# Fitting a nanobody to an acidic face of an ankyrin repeat protein

A surface crowded with charges is awkward to bind. Water already satisfies its polar groups, so a binder must offer a new partner for each one it buries. The site considered here, on an ankyrin repeat family protein, posed that problem across helices and loops rich in aspartate and glutamate, interspersed with a few basic and nonpolar side chains.

Target sequence: MLYGGNRTNTNGYRYQRTLDAPTQKLFKAIDDENLEAFKQALEGDADVNAFDEGYTPLMTIIMNGDDSPICLKMMMLLLQHQSLNINAQETKERNTALHLAFRMENRNFVQMLLRACLQTQE

Starting nanobody (VHH): QVKLEESGGGSVQAGGSLRLSCAASGHTDSTYKMGWFRQVPGKEREGVARISSRYGSTWYADSVRDRFTISQDNAKNTVYLQMNSLKLEDTAIYYCTLRSRRLVNLVPNGEVWGQGTQVTVSS

A model of the two together, with the target as the first chain:
């Protein structure tokens, strides 16, 4: 059985690790669509691969479904981040960010993700 | 299965007020956003207001800012839209929506929509 981190699909006695302050700020900035707070969280070493309720920051942007200029810029900043694991899988159905973007039927997100994946296919 | 039940629509003279309610049932996700879109027939729907369950953060379209207030009662899984100083241009069908991370894998676009309630503002 799993220990630490986010866990699902079992007996409900799991304990999630709390996110550190910069990472909490990153997720809040995504929810608020606040680009300056988002940038500040990245500068504070937020974990771009952390899971909040089973989803990474990149997935959280996609699932908001809003491809406003702010959300597109946030996605671009994440895709340019050196530590980003673009192939991370959400914890329930193991969908990647690309799978979620297709399911949301968001062409801008799909195109950005496809371009990023081709650049990292090595 | 998540269902949304809207109430509170109707007719009002310009300058008046209405309060919309939307109750969600069948919802178990702890992180979600609820809000309101509106649509004038023949035009694209537009967002009106949104509230985050987790952070309580709100968003408003510029056309309604300072006139409309969205609030929530998480114990009842209900959101309210207080619409003050109503204008003719606020006439539309208002739809309650709920989006959550869990719904992305269950319904198209991760969104559940109410059936809509008509708001009519007259001079």
């Amino acid at each position: 059985m799993l220990y630490g981190g986010n866990r699902t699909n079992t007996n409900g006695y799991r304990y999630q690790r709390t996110l550190d302050a910069p990472t909490q700020k990153l997720f809040k900035a995504i929810d608020d669509e606040n680009l300056e707070a988002f940038k500040q969280a990245l500068e504070g070493d937020a974990d771009v691969n952390a899971f909040d309720e089973g989803y990474t920051p990149l997935m959280t942007i996609i699932m908001n479904g809003d491809d406003s200029p702010i959300c597109l810029k946030m996605m671009m900043l994440l895709l340019q981040h050196q530590s980003l694991n673009i192939n991370a899988q959400e914890t329930k159905e193991r969908n990647t960010a690309l799978h979620l973007a297709f399911r949301m039927e968001n062409r801008n997100f799909v195109q950005m993700l496809l371009r990023a994946c081709l650049q990292t296919q090595e | 299965q998540v269902k949304l039940e809207e109430s509170g629509g109707g007719s009002v003279q310009a300058g008046g007020s209405l309060r919309l309610s939307c109750a969600a049932s069948g919802h178990t996700d702890s992180t979600y956003k609820m809000g309101w879109f509106r649509q004038v027939p023949g035009k694209e729907r537009e967002g009106v207001a949104r509230i985050s369950s987790r952070y309580g953060s709100t968003w408003y379209a510029d056309s309604v800012r300072d006139r409309f207030t969205i609030s929530q009662d998480n114990a009842k899984n209900t959101v309210y839209l207080q619409m003050n100083s109503l204008k003719l241009e606020d006439t539309a069908i208002y739809y309650c929506t709920l989006r959550s991370r869990r719904l992305v894998n269950l319904v198209p676009n991760g969104e559940v929509w109410g059936q809509g309630t008509q708001v009519t503002v007259s001079s």

All structures and binding effects described here were computed, and none was measured. Residues are numbered sequentially along each chain, without an antibody numbering scheme. Each mutant was made from the best design so far and compared with it, beginning with the starting nanobody, which the model could not place reliably on the target.

## N105S

Replacing the binder's N105 with serine left predicted binding essentially unchanged. This exchange in CDR3, the third binding loop, shortened a neutral polar side chain. Neither version had a dependable placement, so there were no contacts to compare, and the starting design was retained.

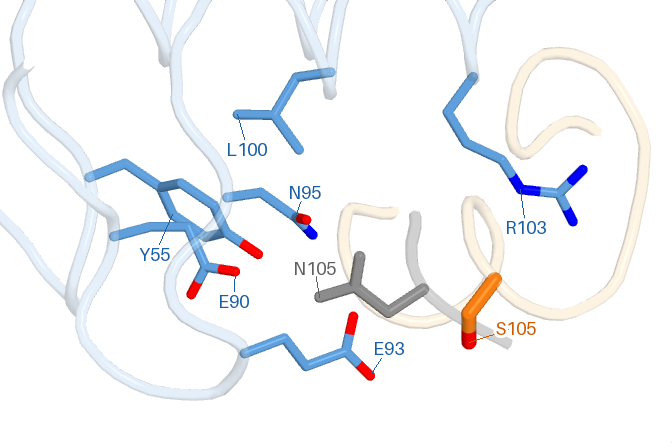
N105S is shown near target Y55, E90, E93 and R103, with the old side chain in gray, the new one in orange and target residues in blue. In every panel, a dashed line is a polar contact in that particular model; the text counts only contacts that most of the models share.

## R99E

The R99E mutant was predicted to bind more weakly and was discarded. Its position on the target remained uncertain, so contacts could not explain the loss. Turning a positive CDR3 residue negative may have made an acidic surface harder to approach.

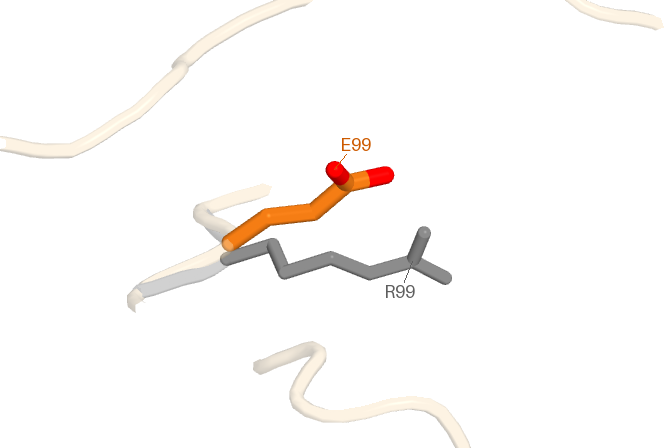
R99E is shown with the old binder laid onto the new pose and no target residue close enough to draw.

## R50I

With R50I in CDR2, the nanobody was less likely to bind, by the model. Isoleucine offers neither the charge nor the hydrogen-bond donors of arginine, a plausible handicap among carboxylates, although neither design docked clearly enough to confirm this. R50 stayed.

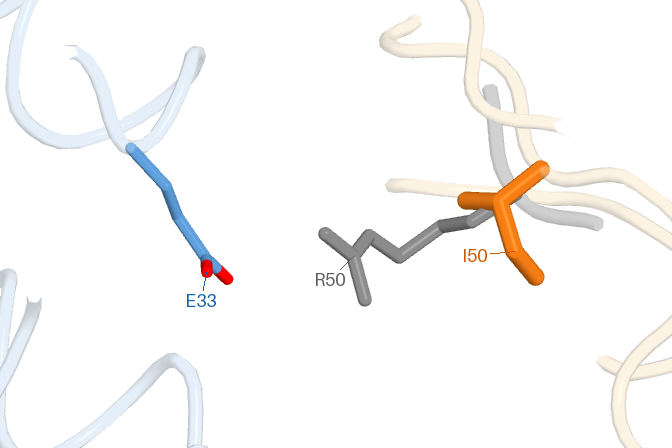
R50I is shown beside target E33.

## L106I

L106I made no appreciable difference to predicted binding. The replacement moved a branch in a nonpolar CDR3 side chain while preserving its size. The binding mode was still unresolved, and the starting nanobody remained the best design so far.

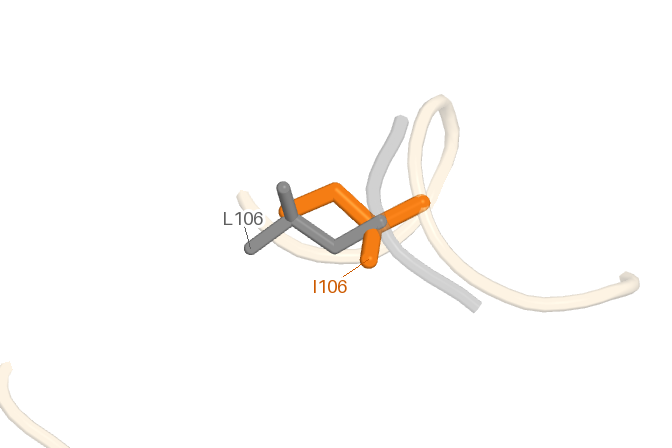
L106I is shown with the old binder laid onto the new pose and no target residue within drawing range.

## R101Y

The R101Y mutant was predicted to bind more tightly and became the best design so far. Where the arginine version had lacked a reliable placement, this one settled onto the target. Its new CDR3 tyrosine lay against target Y55, M63, L100 and R103 and hydrogen-bonded to N95 and R103.

Tyrosine combines a broad ring with a polar tip, which probably suited this nonpolar patch and its polar rim. The result favored tyrosine over arginine in this particular sequence background.

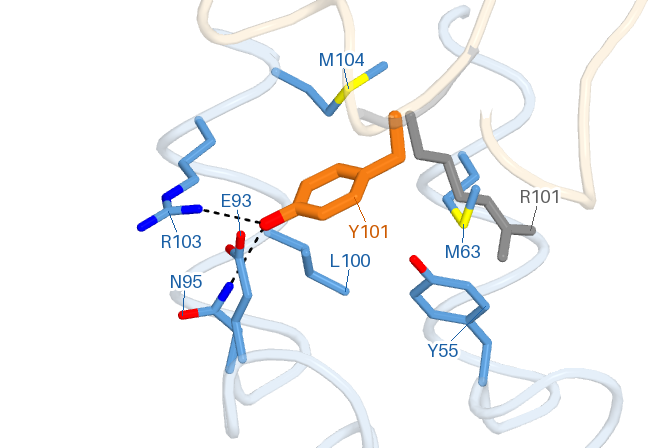
R101Y is shown near target Y55, M63, N95, L100 and R103, with the old binder laid onto the new pose.

## R54L, Y55L and Y101R

Together, R54L, Y55L and Y101R were predicted to weaken binding greatly, and the mutant lost its defined placement. In CDR2, R54 had formed salt bridges with target D52 and E53, while the binder's Y55 had rested on target F27, K28 and D31 and hydrogen-bonded to D52. Leucine can reproduce none of those polar interactions. Because the CDR3 tyrosine was removed too, the loss could not be assigned to one replacement. None was kept.

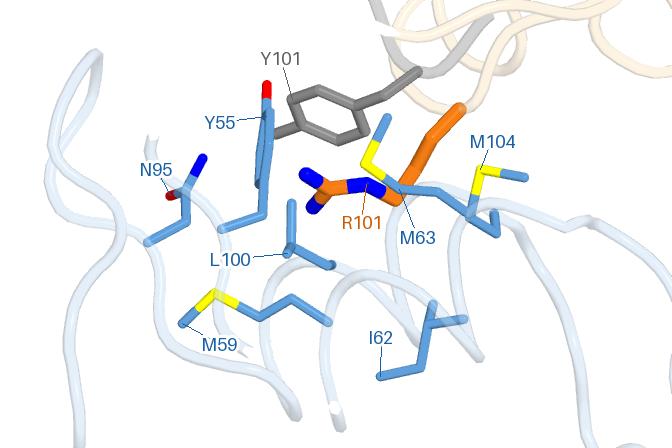
Y101R is shown near target Y55, M63, N95 and L100, with the mutant laid onto the earlier design's pose.

## Y101E

Y101E made binding less likely, by the model, and left the nanobody without a clear docking position. Glutamate lacks the ring that had covered target Y55, M63 and L100. It would also bring a negative charge near target E53 and E93, so poorer packing and repulsion may both have contributed. Y101 was retained.

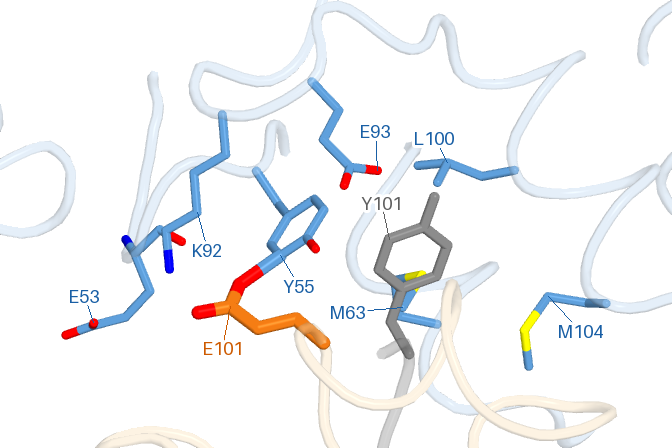
Y101E is shown among target E53, Y55, M63, E93 and L100.

## Y55H, S57D and Y101T

The mutant carrying Y55H, S57D and Y101T was predicted to bind far more weakly and was set aside. No reliable complex emerged. The binder's S57, in CDR2, had hydrogen-bonded to target D31 and D32, and aspartate would put a like charge beside those acids. Histidine and threonine also offered less packing surface than the tyrosines they replaced. Any of these changes could have mattered.

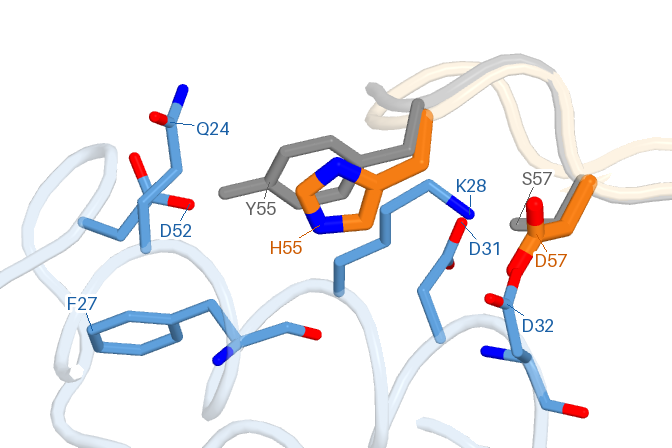
Y55H and S57D are shown near target F27, K28, D31, D32 and D52, with the mutant laid onto the earlier design's pose.

## R99E in the Y101 background

Introduced into the design carrying Y101, R99E caused a large drop in predicted binding, and the placement became uncertain. This time the arginine's role was visible: it had hydrogen-bonded to the backbone of target N64 and G65 and lain against G65. Glutamate cannot donate hydrogen bonds to backbone carbonyls, and nearby target D66 could repel it. That interpretation fitted both tests of R99E, and the arginine stayed.

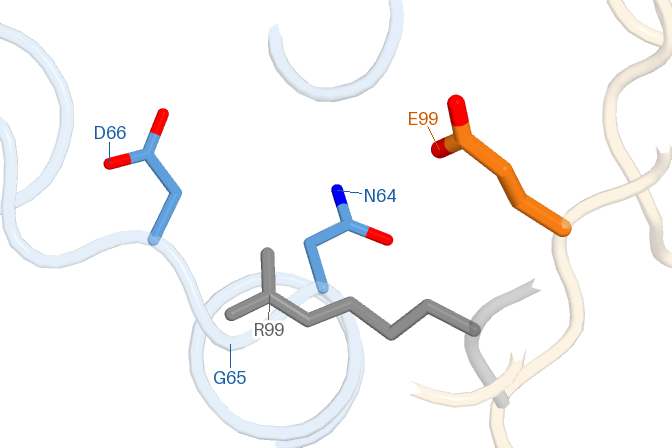
R99E is shown beside target N64, G65 and D66.

## N105Y

The N105Y mutant was about as likely to bind as the best design so far, by the model. The binder's asparagine had only grazed target R103, whereas tyrosine hydrogen-bonded to target Y55 and E90 and packed against E93 and R103.

The nanobody also shifted, bringing its V104 onto target M63 but taking its Y101 off target L100. Gains and losses may have offset each other, a reminder that new contacts need not improve a prediction. The replacement was not adopted at this step.

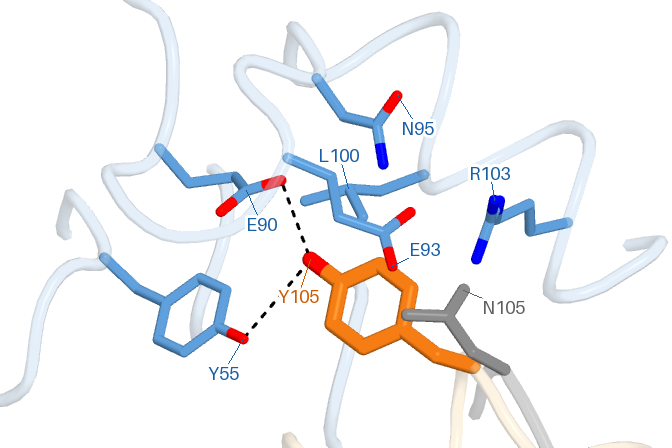
N105Y is shown near target Y55, E90, E93 and R103, with the old binder laid onto the new pose.

## N109G

Tighter binding was predicted for N109G, which joined Y101 in the best design so far. The CDR3 asparagine had made no persistent contact with the target, but glycine formed a main-chain hydrogen bond with the backbone of target R103. Having no side chain, glycine can adopt unusual backbone angles and may have let the loop approach more closely.

The whole interface adjusted. Binder R50 gained a salt bridge with target D66, R99 packed against target M104, and V104 made a backbone hydrogen bond to target R103. Meanwhile, binder S30 lost its hydrogen bond to target E53, and Y101 left target L100. The benefit may therefore have extended well beyond the glycine itself.

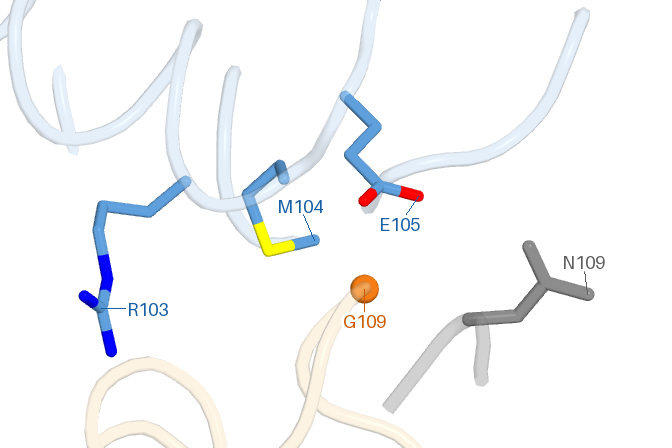
N109G is shown beside target R103, M104 and E105.

## K33R

K33R, in CDR1, had little effect on predicted binding. Lysine had formed a salt bridge with target D31 and a hydrogen bond with N64. Arginine preserved both, adding a hydrogen bond to the D31 backbone and some packing on N64. Either positive side chain apparently served here, and K33 was kept.

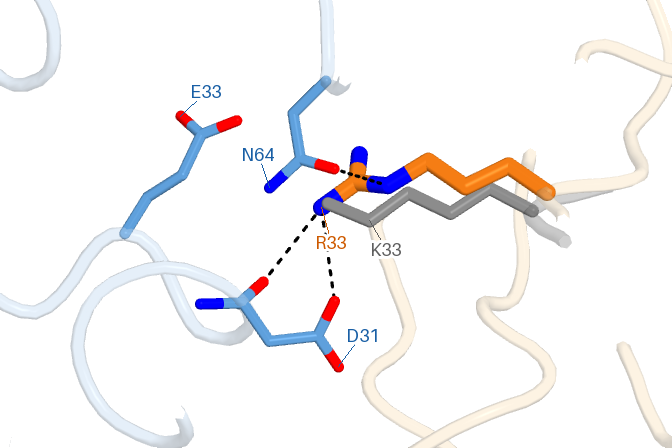
K33R is shown with target D31, E33 and N64.

## S52D, Y55V and S57E

Combining S52D, Y55V and S57E made the nanobody much less likely to bind, by the model, and its placement was no longer dependable. Binder S52 had hydrogen-bonded to target D31, and S57 to D31 and D32. The replacements put carboxylates where hydroxyls had met acids, while valine removed the ring that had covered target F27, K28 and D31. Repulsion and lost packing were both plausible causes, but they could not be separated. The mutant was dropped.

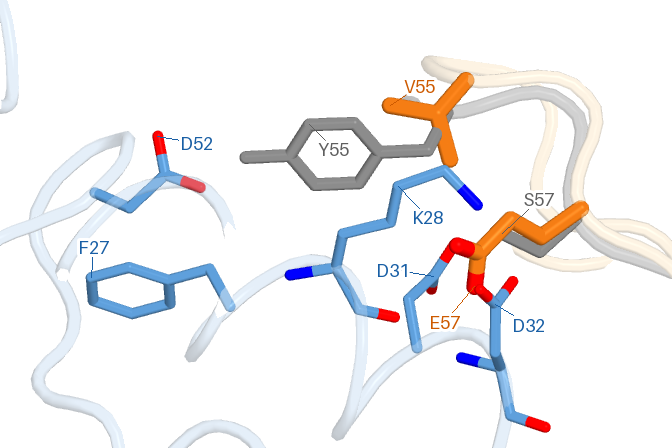
S57E and Y55V are shown near target F27, K28, D31, D32 and D52, with the mutant laid onto the earlier design's pose.

## Y55Q, S57D and G109N

Predicted binding fell sharply with Y55Q, S57D and G109N, and the model found no convincing arrangement for the complex. Glutamine could still hydrogen-bond but lacked the aromatic face of binder Y55, and aspartate would again confront target D31 and D32. Restoring N109 also reversed the change that had brought a backbone bond to target R103. Individual contributions remained unknown, and the best design so far stood.

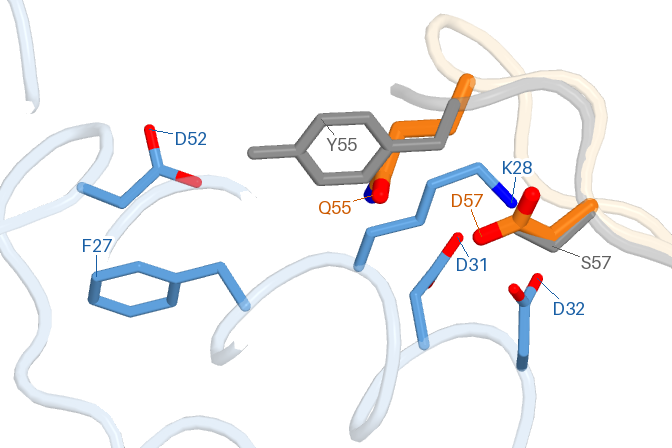
Y55Q and S57D are shown near target F27, K28, D31, D32 and D52, with the mutant laid onto the earlier design's pose.

## Y101R, N105Y and E111I

The mutant with Y101R, N105Y and E111I, all in CDR3, was predicted to bind far more tightly, and all three replacements were kept. In the glycine-containing design, Y101 had packed on target Y55 and M63 and hydrogen-bonded to T60. Arginine preserved that packing and traded the hydrogen bond for a salt bridge with target E53.

Binder N105 had touched target E93 and made a backbone hydrogen bond to R103. Tyrosine instead hydrogen-bonded to target Y55 and E90 and lay along E90, K92 and E93. Neither E111 nor I111 contacted the target consistently, although removing a negative charge may have helped near so many acids. Elsewhere, binder K33 exchanged its salt bridge to target D31 and hydrogen bond to N64 for salt bridges with E33 and D66, and binder Y55 slipped off target F27.

No single replacement could be credited. Arginine at 101 had earlier fared worse than tyrosine, and N105Y alone had been neutral, so their value probably depended on the surrounding loop.

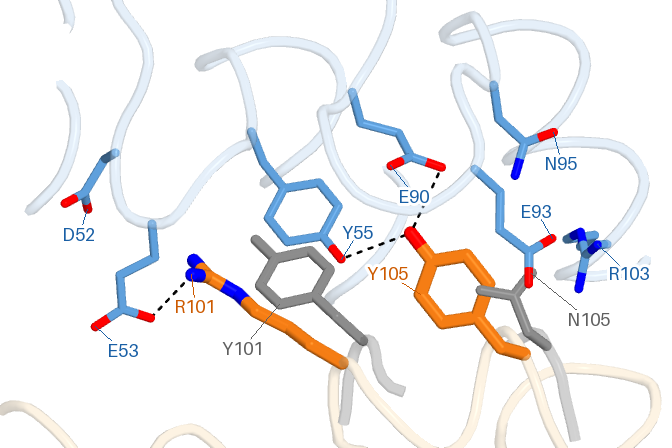
N105Y and Y101R are shown with target D52, E53, Y55, E90, E93 and R103.

## The resulting design

That mutant was the best overall, predicted to bind far more tightly than the starting nanobody, though the model was only moderately confident of its interface. With position 101 back to arginine, it differed from the start by N105Y, N109G and E111I.

Final sequence: QVKLEESGGGSVQAGGSLRLSCAASGHTDSTYKMGWFRQVPGKEREGVARISSRYGSTWYADSVRDRFTISQDNAKNTVYLQMNSLKLEDTAIYYCTLRSRRLVYLVPGGIVWGQGTQVTVSS

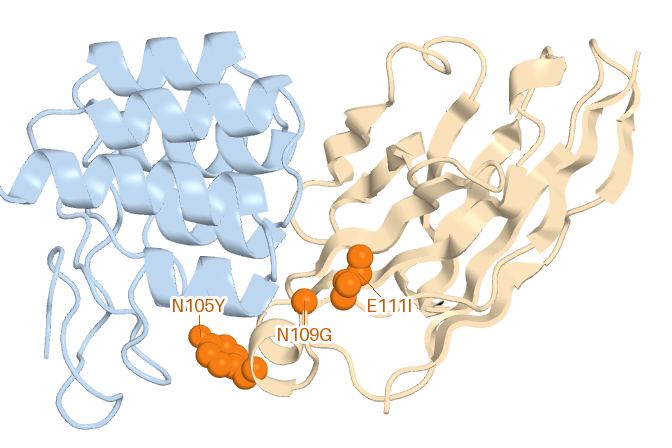
The whole final complex is shown with the target in pale blue, the binder in pale orange and side chains that differ from the start as orange spheres.

## What this target wants from a binder

The predictions favored positive charges and hydrogen-bond donors facing the target's acids. Binder K33 and R50 paired with target E33 and D66, R54 with D52 and E53, and R99 with the backbone around N64. Small hydroxyl-bearing residues filled in, with binder S52 and S57 at target D31 and D32, and T31 at E53.

Packing came from binder Y55 on target K28 and D31, W59 on E33, and V104 on M63, R103 and M104. Position 101 suited a large side chain able to cover target Y55 and M63, either tyrosine or arginine depending on context. In the final combination, tyrosine at 105 reached target E90, K92 and E93, while glycine at 109 was favored for a backbone contact with R103.

The predictions argued against acids at binder positions 99 and 101 and against isoleucine in place of R50. Acids at 52 or 57 and the loss of R54 or Y55 also looked unfavorable, although those replacements were tested only in combinations.